# A nanobody against a Parabacteroides RelE/ParE toxin

The target is a type II toxin-antitoxin system RelE/ParE family toxin from Parabacteroides.

Target sequence: MTYTVIWLEKAKTAFEQQKNWYLNTMGRHAAKKFTDAILKDADRLAKSPHLGQIEPILEDLPERYRSLVCGKHFKLVYFIEETTIYIVAIRDCRQSPGKLREII

Starting nanobody (VHH), numbered sequentially along the chain: QVKLQESGGGLVQPGESLTLSCAVSVRFFFLYTLGWYRQAPGKQREMVASIDREGSTTYLDSVKGRFTVSRDNTKNTVKLQMNSLKPEDTAIYYCNAERTTKRAELDYWGQGTQVTVSS

Co-folded model of the target and the binder:
């Protein structure tokens, strides 16, 4: 079964900002490599929704949040509702875990 | 902190119209079922109109054709257009937002706004 993947507005914005950062600082090939890696892993979620690990720092919230590590240093943060995956954030794994609540 | 704030209530004459609006400060508003309820003095609270996350609406029989519920997922608001108001519509009107997840049943209410239709 293939789940529908929906990128929420904050996640879309973060993805575009990171793409632009690679484009401006490392060039077109780096930006494409980043983009392709993120989209490939989002497609993997559609086929394997529970692939990401449960996020313990968000366990007090009503949604069951999960993260999938992708593109070397990034996580896709998401939750599942019925047959839909909602991607709420993309974050750099090297950043403080406390920042996660701010970006979701 | 979740907050539902109703506005648009008031005193009107029979046959007039009012628009109620409710600002709903929940995360992921688009996943909620929104509703309008009313309670007249000495009566039980009753559902007036409901709109689910897909936009499907349900109405109390006595208001069908006169009332229209709508939602704006970009502004996080739910509205009730009340046309052809009757004295029987006099009540406090409450905004409601509800959602069931696998982990929680969420049910939030506003403070209410008075609608009075003079007799």
């Amino acid at each position: 079964m293939t789940y529908t993947v929906i990128w929420l507005e904050k996640a879309k914005t973060a993805f575009e900002q990171q793409k632009n950062w690679y484009l401006n600082t490392m060039g077109r090939h780096a930006a494409k490599k980043f983009t392709d890696a993120i989209l490939k892993d989002a497609d993997r979620l559609a086929k394997s929704p529970h692939l990401g690990q449960i996020e313990p720092i968000l366990e007090d919230l009503p949604e069951r949040y999960r993260s999938l590590v992708c593109g070397k240093h990034f996580k896709l943060v998401y939750f599942i509702e019925e047959t839909t995956i909602y991607i709420v954030a993309i974050r750099d794994c090297r950043q403080s875990p406390g920042k996660l609540r701010e970006i979701i | 902190q979740v907050k539902l704030q109703e506005s648009g209530g008031g005193l009107v004459q029979p046959g007039e119209s009012l628009t109620l609006s409710c600002a709903v400060s929940v995360r992921f508003f688009f996943l909620y079922t929104l509703g309008w309820y009313r309670q007249a003095p000495g009566k039980q609270r009753e559902m007036v109109a409901s709109i689910d996350r897909e936009g499907s609406t349900t109405y109390l029989d006595s208001v069908k054709g006169r009332f229209t519920v709508s939602r704006d997922n970009t502004k996080n608001t739910v509205k009730l257009q009340m046309n052809s108001l009757k004295p029987e519509d006099t009540a406090i009107y409450y905004c409601n937002a509800e959602r069931t997840t696998k982990r929680a049943e969420l049910d939030y209410w506003g403070q209410g706004t008075q609608v009075t239709v003079s007799s």

Every structure here is a computational prediction, and every outcome is calculated from the modelled interface rather than measured.

## CDR3 and CDR1 at the target's loops and strands

The first trial makes L106M in the binder's CDR3, where leucine rests against target P62. The variant ranks about level with the starting design, which remains the parent, the best design so far. Methionine lies against the same proline, and binder A104 also comes into contact with it. Either nonpolar side chain seems able to cover the ring.

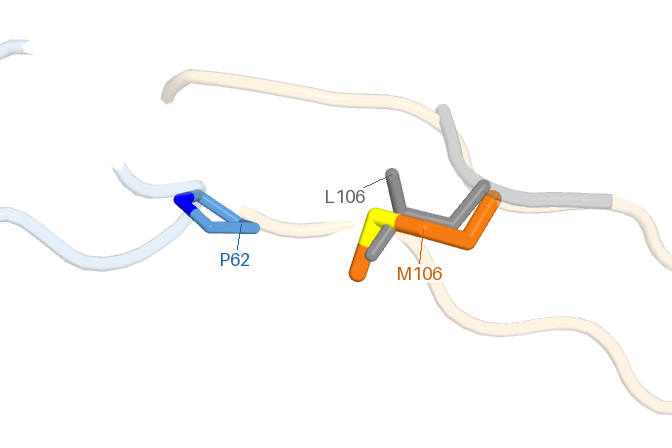
L106M beside target P62, with the old side chain in gray, the new one in orange and the target in blue. Only one of the repeated predictions is pictured each time, with dashes for its possible hydrogen bonds; the discussion ignores those that don't recur across predictions.

F30Y+L31I alters neighbouring residues in CDR1, where F30 touches target L8 and Y86, and L31 touches target F79 and Y86. The result is a large predicted loss. The nanobody can no longer be placed reliably on the target. An added hydroxyl or a branch closer to the backbone could disturb a snug nonpolar fit, but the trial cannot separate the two.

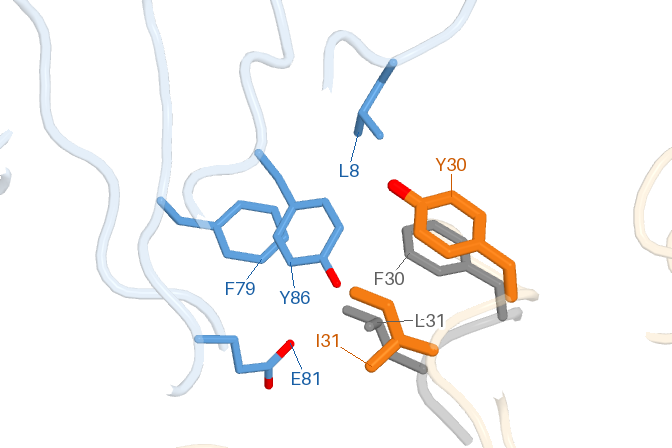
F30Y+L31I with target L8, F79, E81 and Y86.

In CDR3, R103K replaces an arginine that hydrogen-bonds to the backbone of target E59, L61 and E63 while lying against the similarly charged target R64. This variant ranks better and becomes the parent. Lysine keeps those backbone bonds and fits against target P62, E63 and R64, without the close approach of like charges. Its compact ammonium group probably serves the loop's carbonyls with less repulsion than the broad guanidinium.

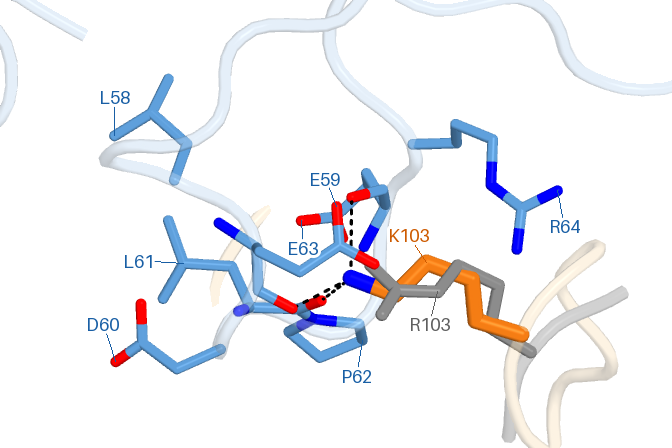
R103K beside the target loop from L58 to R64.

F28V shrinks a CDR1 residue whose ring contacts target L8, E63, F79 and V88. It ranks far worse than the parent, and the prediction settles on no dependable binding arrangement. Valine is hydrophobic too, but is probably too short to span this patch of loop and strand residues.

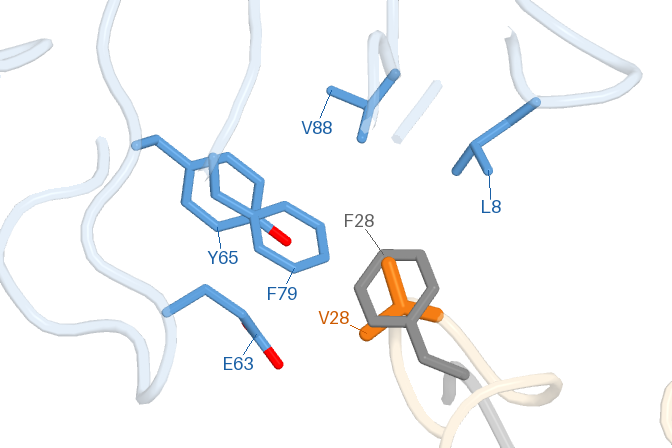
F28V among target L8, E63, Y65, F79 and V88.

## CDR2 and the target's E81 and E82

The next trial combines R53K+E98K. In CDR2, R53 forms a salt bridge with target E81 and a hydrogen bond with target Y86, while E98 in CDR3 has no persistent contact with the target. The pair brings a predicted gain, and both mutations are carried forward. K53 pairs with target E82 instead, K98 still has no regular partner, and binder R27 gains a hydrogen bond to the backbone of target I104. The new salt bridge may help, as may a more positive binder near an acidic site, but this trial alone credits neither mutation.

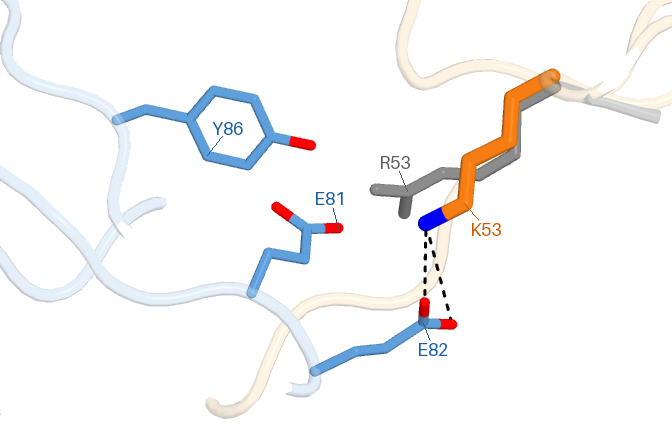
R53K with target E81, E82 and Y86.

K53R then restores arginine in place of the lysine paired with target E82, leaving binder K98 as it is. The reversion ranks worse, so lysine is favored in this background. Arginine forms salt bridges with both target E81 and E82, and the contacts therefore do not explain the loss. An extra ion pair need not improve an interface.

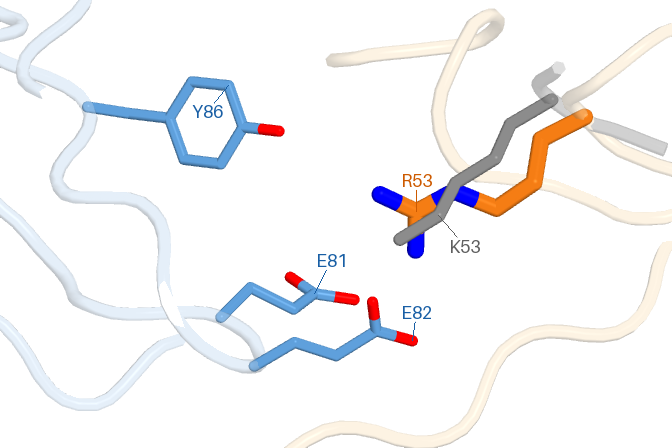
K53R near target E81, E82 and Y86.

## Around the target's P62

Y32H+A104M changes a residue in CDR1 and another in CDR3, neither of which consistently touches the target. A predicted loss follows. M104 reaches target P62, but binder F28 loses its contact with target V88. The added contact may come at the cost of how CDR1 sits, though either mutation could be responsible.

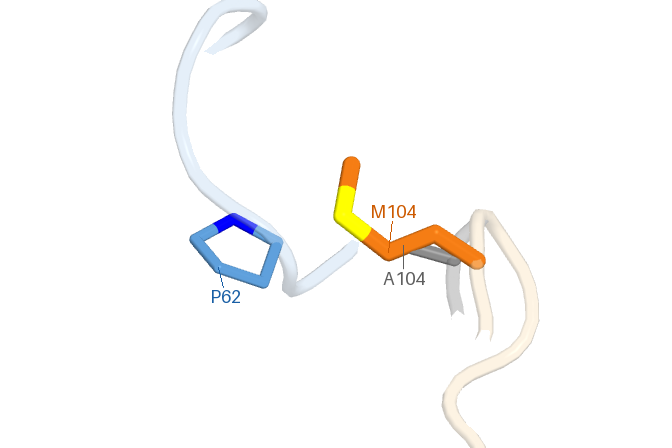
A104M beside target P62.

T101V+L106S changes two CDR3 residues that lie against target P62, with T101 also hydrogen-bonding to its backbone. This combination ranks far worse. The modelled complex is too uncertain to assign new contacts. Valine lacks threonine's hydroxyl and serine lacks leucine's nonpolar bulk, so the cause may be a missing hydrogen bond, poorer cover for the proline, or both.

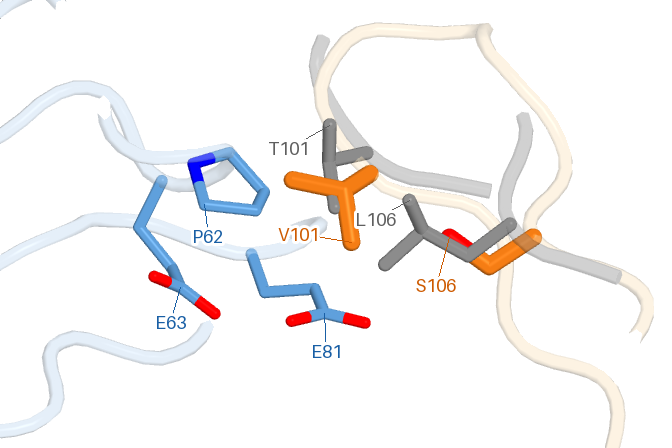
T101V+L106S with target P62, E63 and E81.

## Basic side chains across the binding loops

R27Y replaces a CDR1 arginine that leans on target I104 and hydrogen-bonds to its backbone. The predicted loss is large, and no trustworthy placement of the binder emerges. I104 ends the target chain, and a long, flexible, positive side chain plausibly suits that terminus better than a rigid, neutral ring.

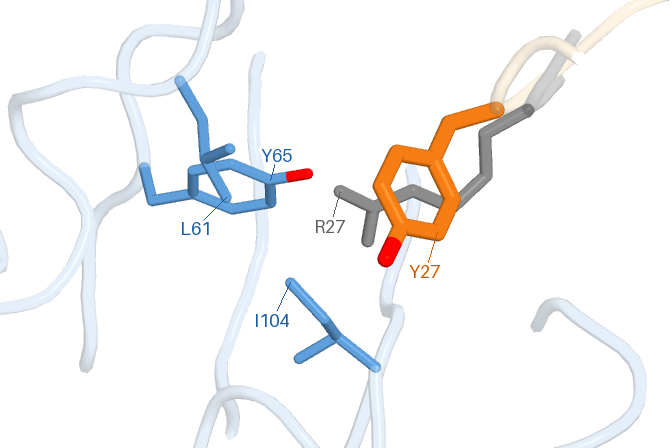
R27Y with target L61, Y65 and I104.

In CDR2, K53Q puts a neutral amide in place of the lysine that pairs with target E82. The variant ranks far worse. Glutamine makes no lasting contact with the target, which suggests that polarity alone cannot substitute for lysine's charge and reach.

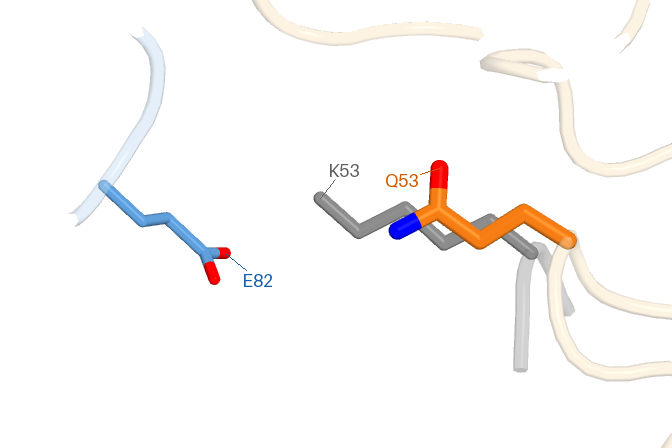
K53Q near target E82.

K102A trims a CDR3 lysine that only grazes target I80. The outcome is a predicted gain, and this variant becomes the parent. Alanine makes only glancing contact with target R64 and I80, so the contacts offer no clear explanation. Removing a flexible positive side chain with no acidic partner on the target, in the vicinity of target R64, is one possible benefit.

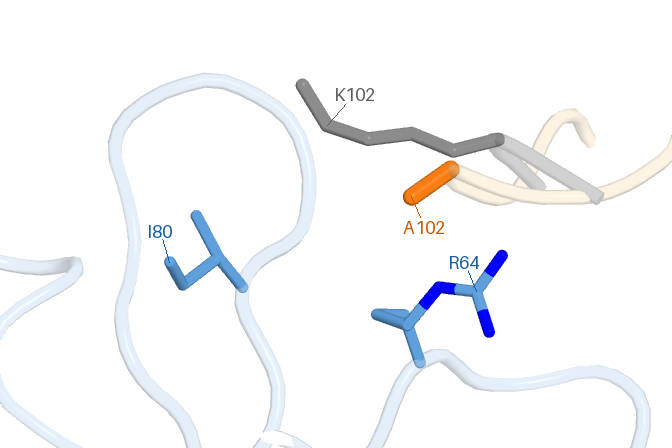
K102A with target R64 and I80.

## The target's glutamates and their neighbours

F28Y+R99W changes both CDR1 and CDR3. Binder F28 sits against target L8, E63, F79 and V88, while R99 lies along target E63 and E81 and forms salt bridges with them. The double mutant ranks worse than the parent.

Y28 keeps the ring's contacts and adds contact and a hydrogen bond with target Y65. W99 touches target E63, F79 and E81 and hydrogen-bonds to E81, but cannot make salt bridges. Elsewhere, binder K53 gains a salt bridge to target E81, binder A102 settles against target R64, and binder T101 loses its packing against target P62. The new contacts may fail to repay the lost ion pairs, although this trial does not apportion the loss.

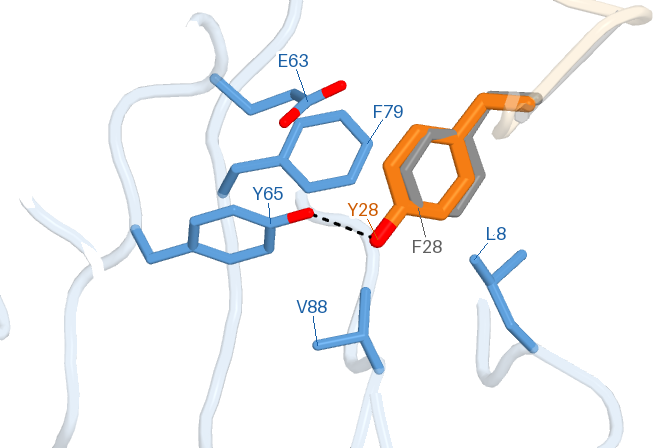
F28Y among target L8, E63, Y65, F79 and V88.

K53H+R99H substitutes histidine for the CDR2 lysine paired with target E82 and the CDR3 arginine paired with target E63 and E81. Together they give a large predicted loss. Neither histidine holds a stable contact with the target, and binder R27 no longer rests against target I104. Histidine is shorter and mostly uncharged at neutral pH, so it is probably a poor partner for these glutamates.

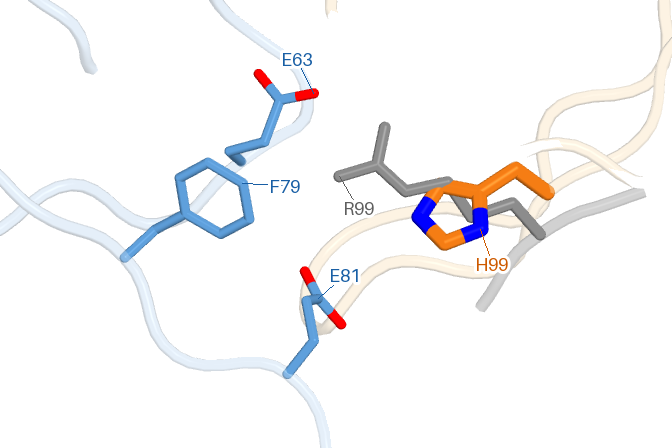
R99H with target E63, F79 and E81.

Next comes R27I+K103Y. In the current parent, R27 of CDR1 touches target I104 and hydrogen-bonds to its backbone and to target Y65. K103 of CDR3 bonds to the backbone of target E59 and L61, forms a salt bridge with E59, and lies against P62, E63 and R64 in the same target loop. The variant ranks far worse, with its position on the target left unresolved. Each mutation removes a charged hydrogen-bond donor, and either might account for the result.

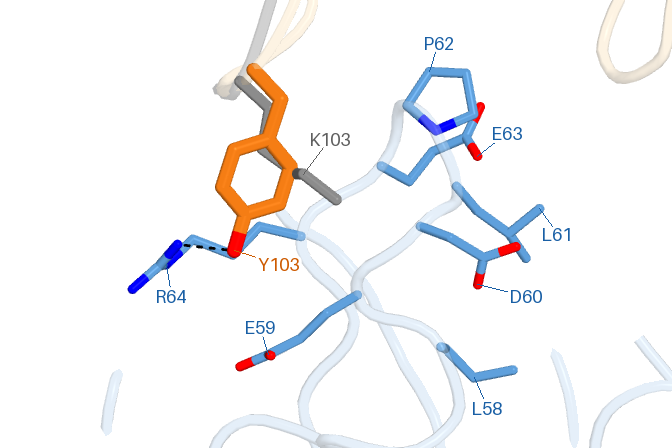
K103Y beside the target loop from L58 to R64.

## The target's strands and the turn between them

L31Q introduces an amide into CDR1, where leucine contacts the rings of target F79 and Y86. A large predicted loss results. Glutamine touches Y86 and hydrogen-bonds to it, but gives up F79. Binder R27 also loses its bond to the backbone of target I104, and binder R99 its salt bridge with target E81. Leucine's nonpolar fit appears to help position other parts of the interface.

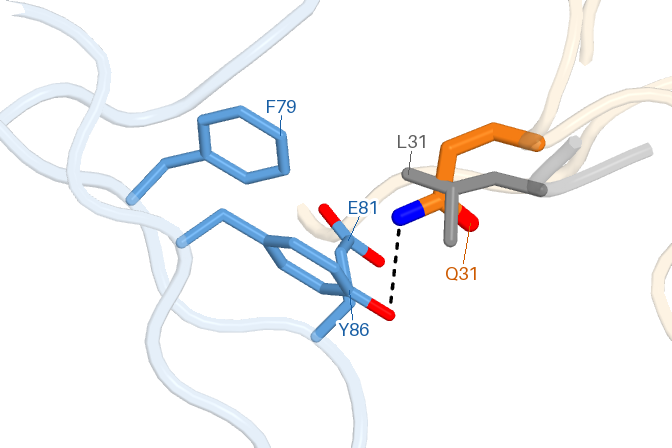
L31Q with target F79, E81 and Y86.

F30D places a carboxylate at the CDR1 position whose ring meets target L8 and Y86. It ranks far worse. Aspartate finds no consistent partner, binder R27 loses its backbone bond to target I104, and the salt bridge from binder K53 to target E82 disappears. A short, charged group likely leaves the hydrophobic surface uncovered, and it adds negative charge to an already acidic site.

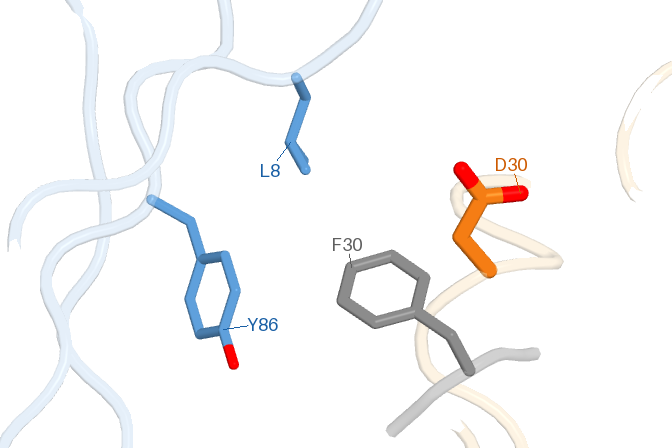
F30D with target L8 and Y86.

F28Y, now on its own, adds a hydroxyl to the CDR1 ring that contacts target L8, E63, F79 and V88. This is a predicted loss. Tyrosine retains all those contacts and hydrogen-bonds to target Y65, so no missing contact accounts for the outcome. Stripping water from the hydroxyl may cost more than the bond returns. The earlier loss with F28Y+R99W therefore cannot simply be blamed on tryptophan.

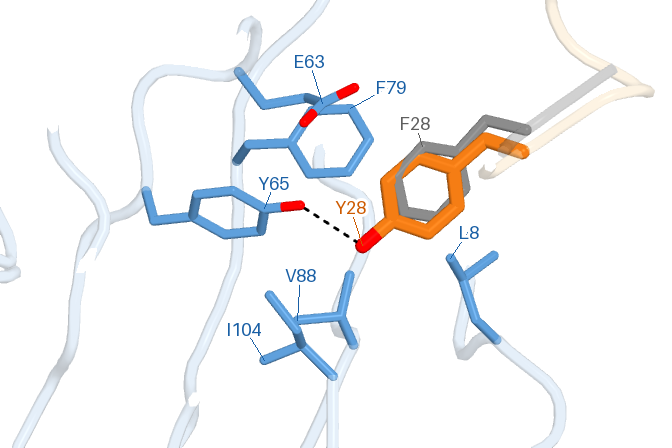
F28Y with target L8, E63, Y65, F79, V88 and I104.

K53Y exchanges the CDR2 lysine that pairs with target E82 for an aromatic residue. The variant ranks far worse, and its binding geometry cannot be predicted with confidence. Loss of the positive charge is a likely cause, as with glutamine, and the ring may also be hard to accommodate.

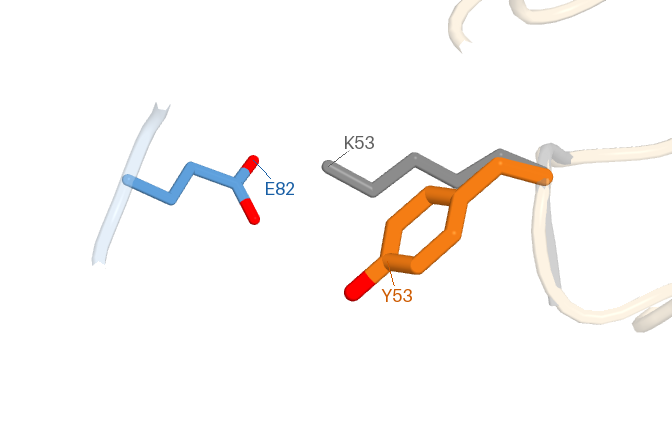
K53Y near target E82, with the variant laid onto the parent's pose.

## What the target wants from a binder

The best design overall carries R53K+E98K+K102A+R103K. It ranks far better than the starting nanobody, and its interface is predicted with confidence.

Final sequence: QVKLQESGGGLVQPGESLTLSCAVSVRFFFLYTLGWYRQAPGKQREMVASIDKEGSTTYLDSVKGRFTVSRDNTKNTVKLQMNSLKPEDTAIYYCNAKRTTAKAELDYWGQGTQVTVSS

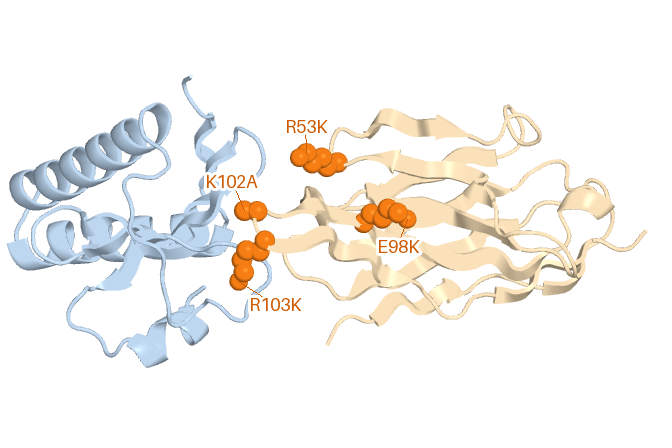
The whole final complex, with the target in pale blue, the binder in pale orange and the side chains that differ from the start as orange spheres.

The predictions favor a nonpolar CDR1 surface, made of F28, F30 and L31, over target L8, F79, Y86 and V88. At binder position 28, phenylalanine ranks above both the smaller valine and the more polar tyrosine. Aspartate at 30 and glutamine at 31 each bring a large predicted loss and disturb contacts elsewhere.

Around that patch, the models favor positive side chains with specific partners. Binder R27 reaches target Y65 and the backbone of I104, and binder R99 pairs with target E63 and E81, although position 99 is never varied alone. Lysine ranks above arginine both at binder position 53, facing target E82, and at 103, facing the backbone of the target loop around E59 and L61. At binder position 102, where lysine has no such partner, alanine is preferred. Target P62 is covered by binder T101 and L106, with methionine about as suitable at 106.

The predictions argue against shrinking or adding polarity to the hydrophobic CDR1 residues, neutralizing the paired basic residues, and removing the hydroxyl at 101 together with the bulk at 106. They also give no automatic reward for an added hydrogen bond or salt bridge: how well a side chain's size and charge suit its surroundings appears to matter more.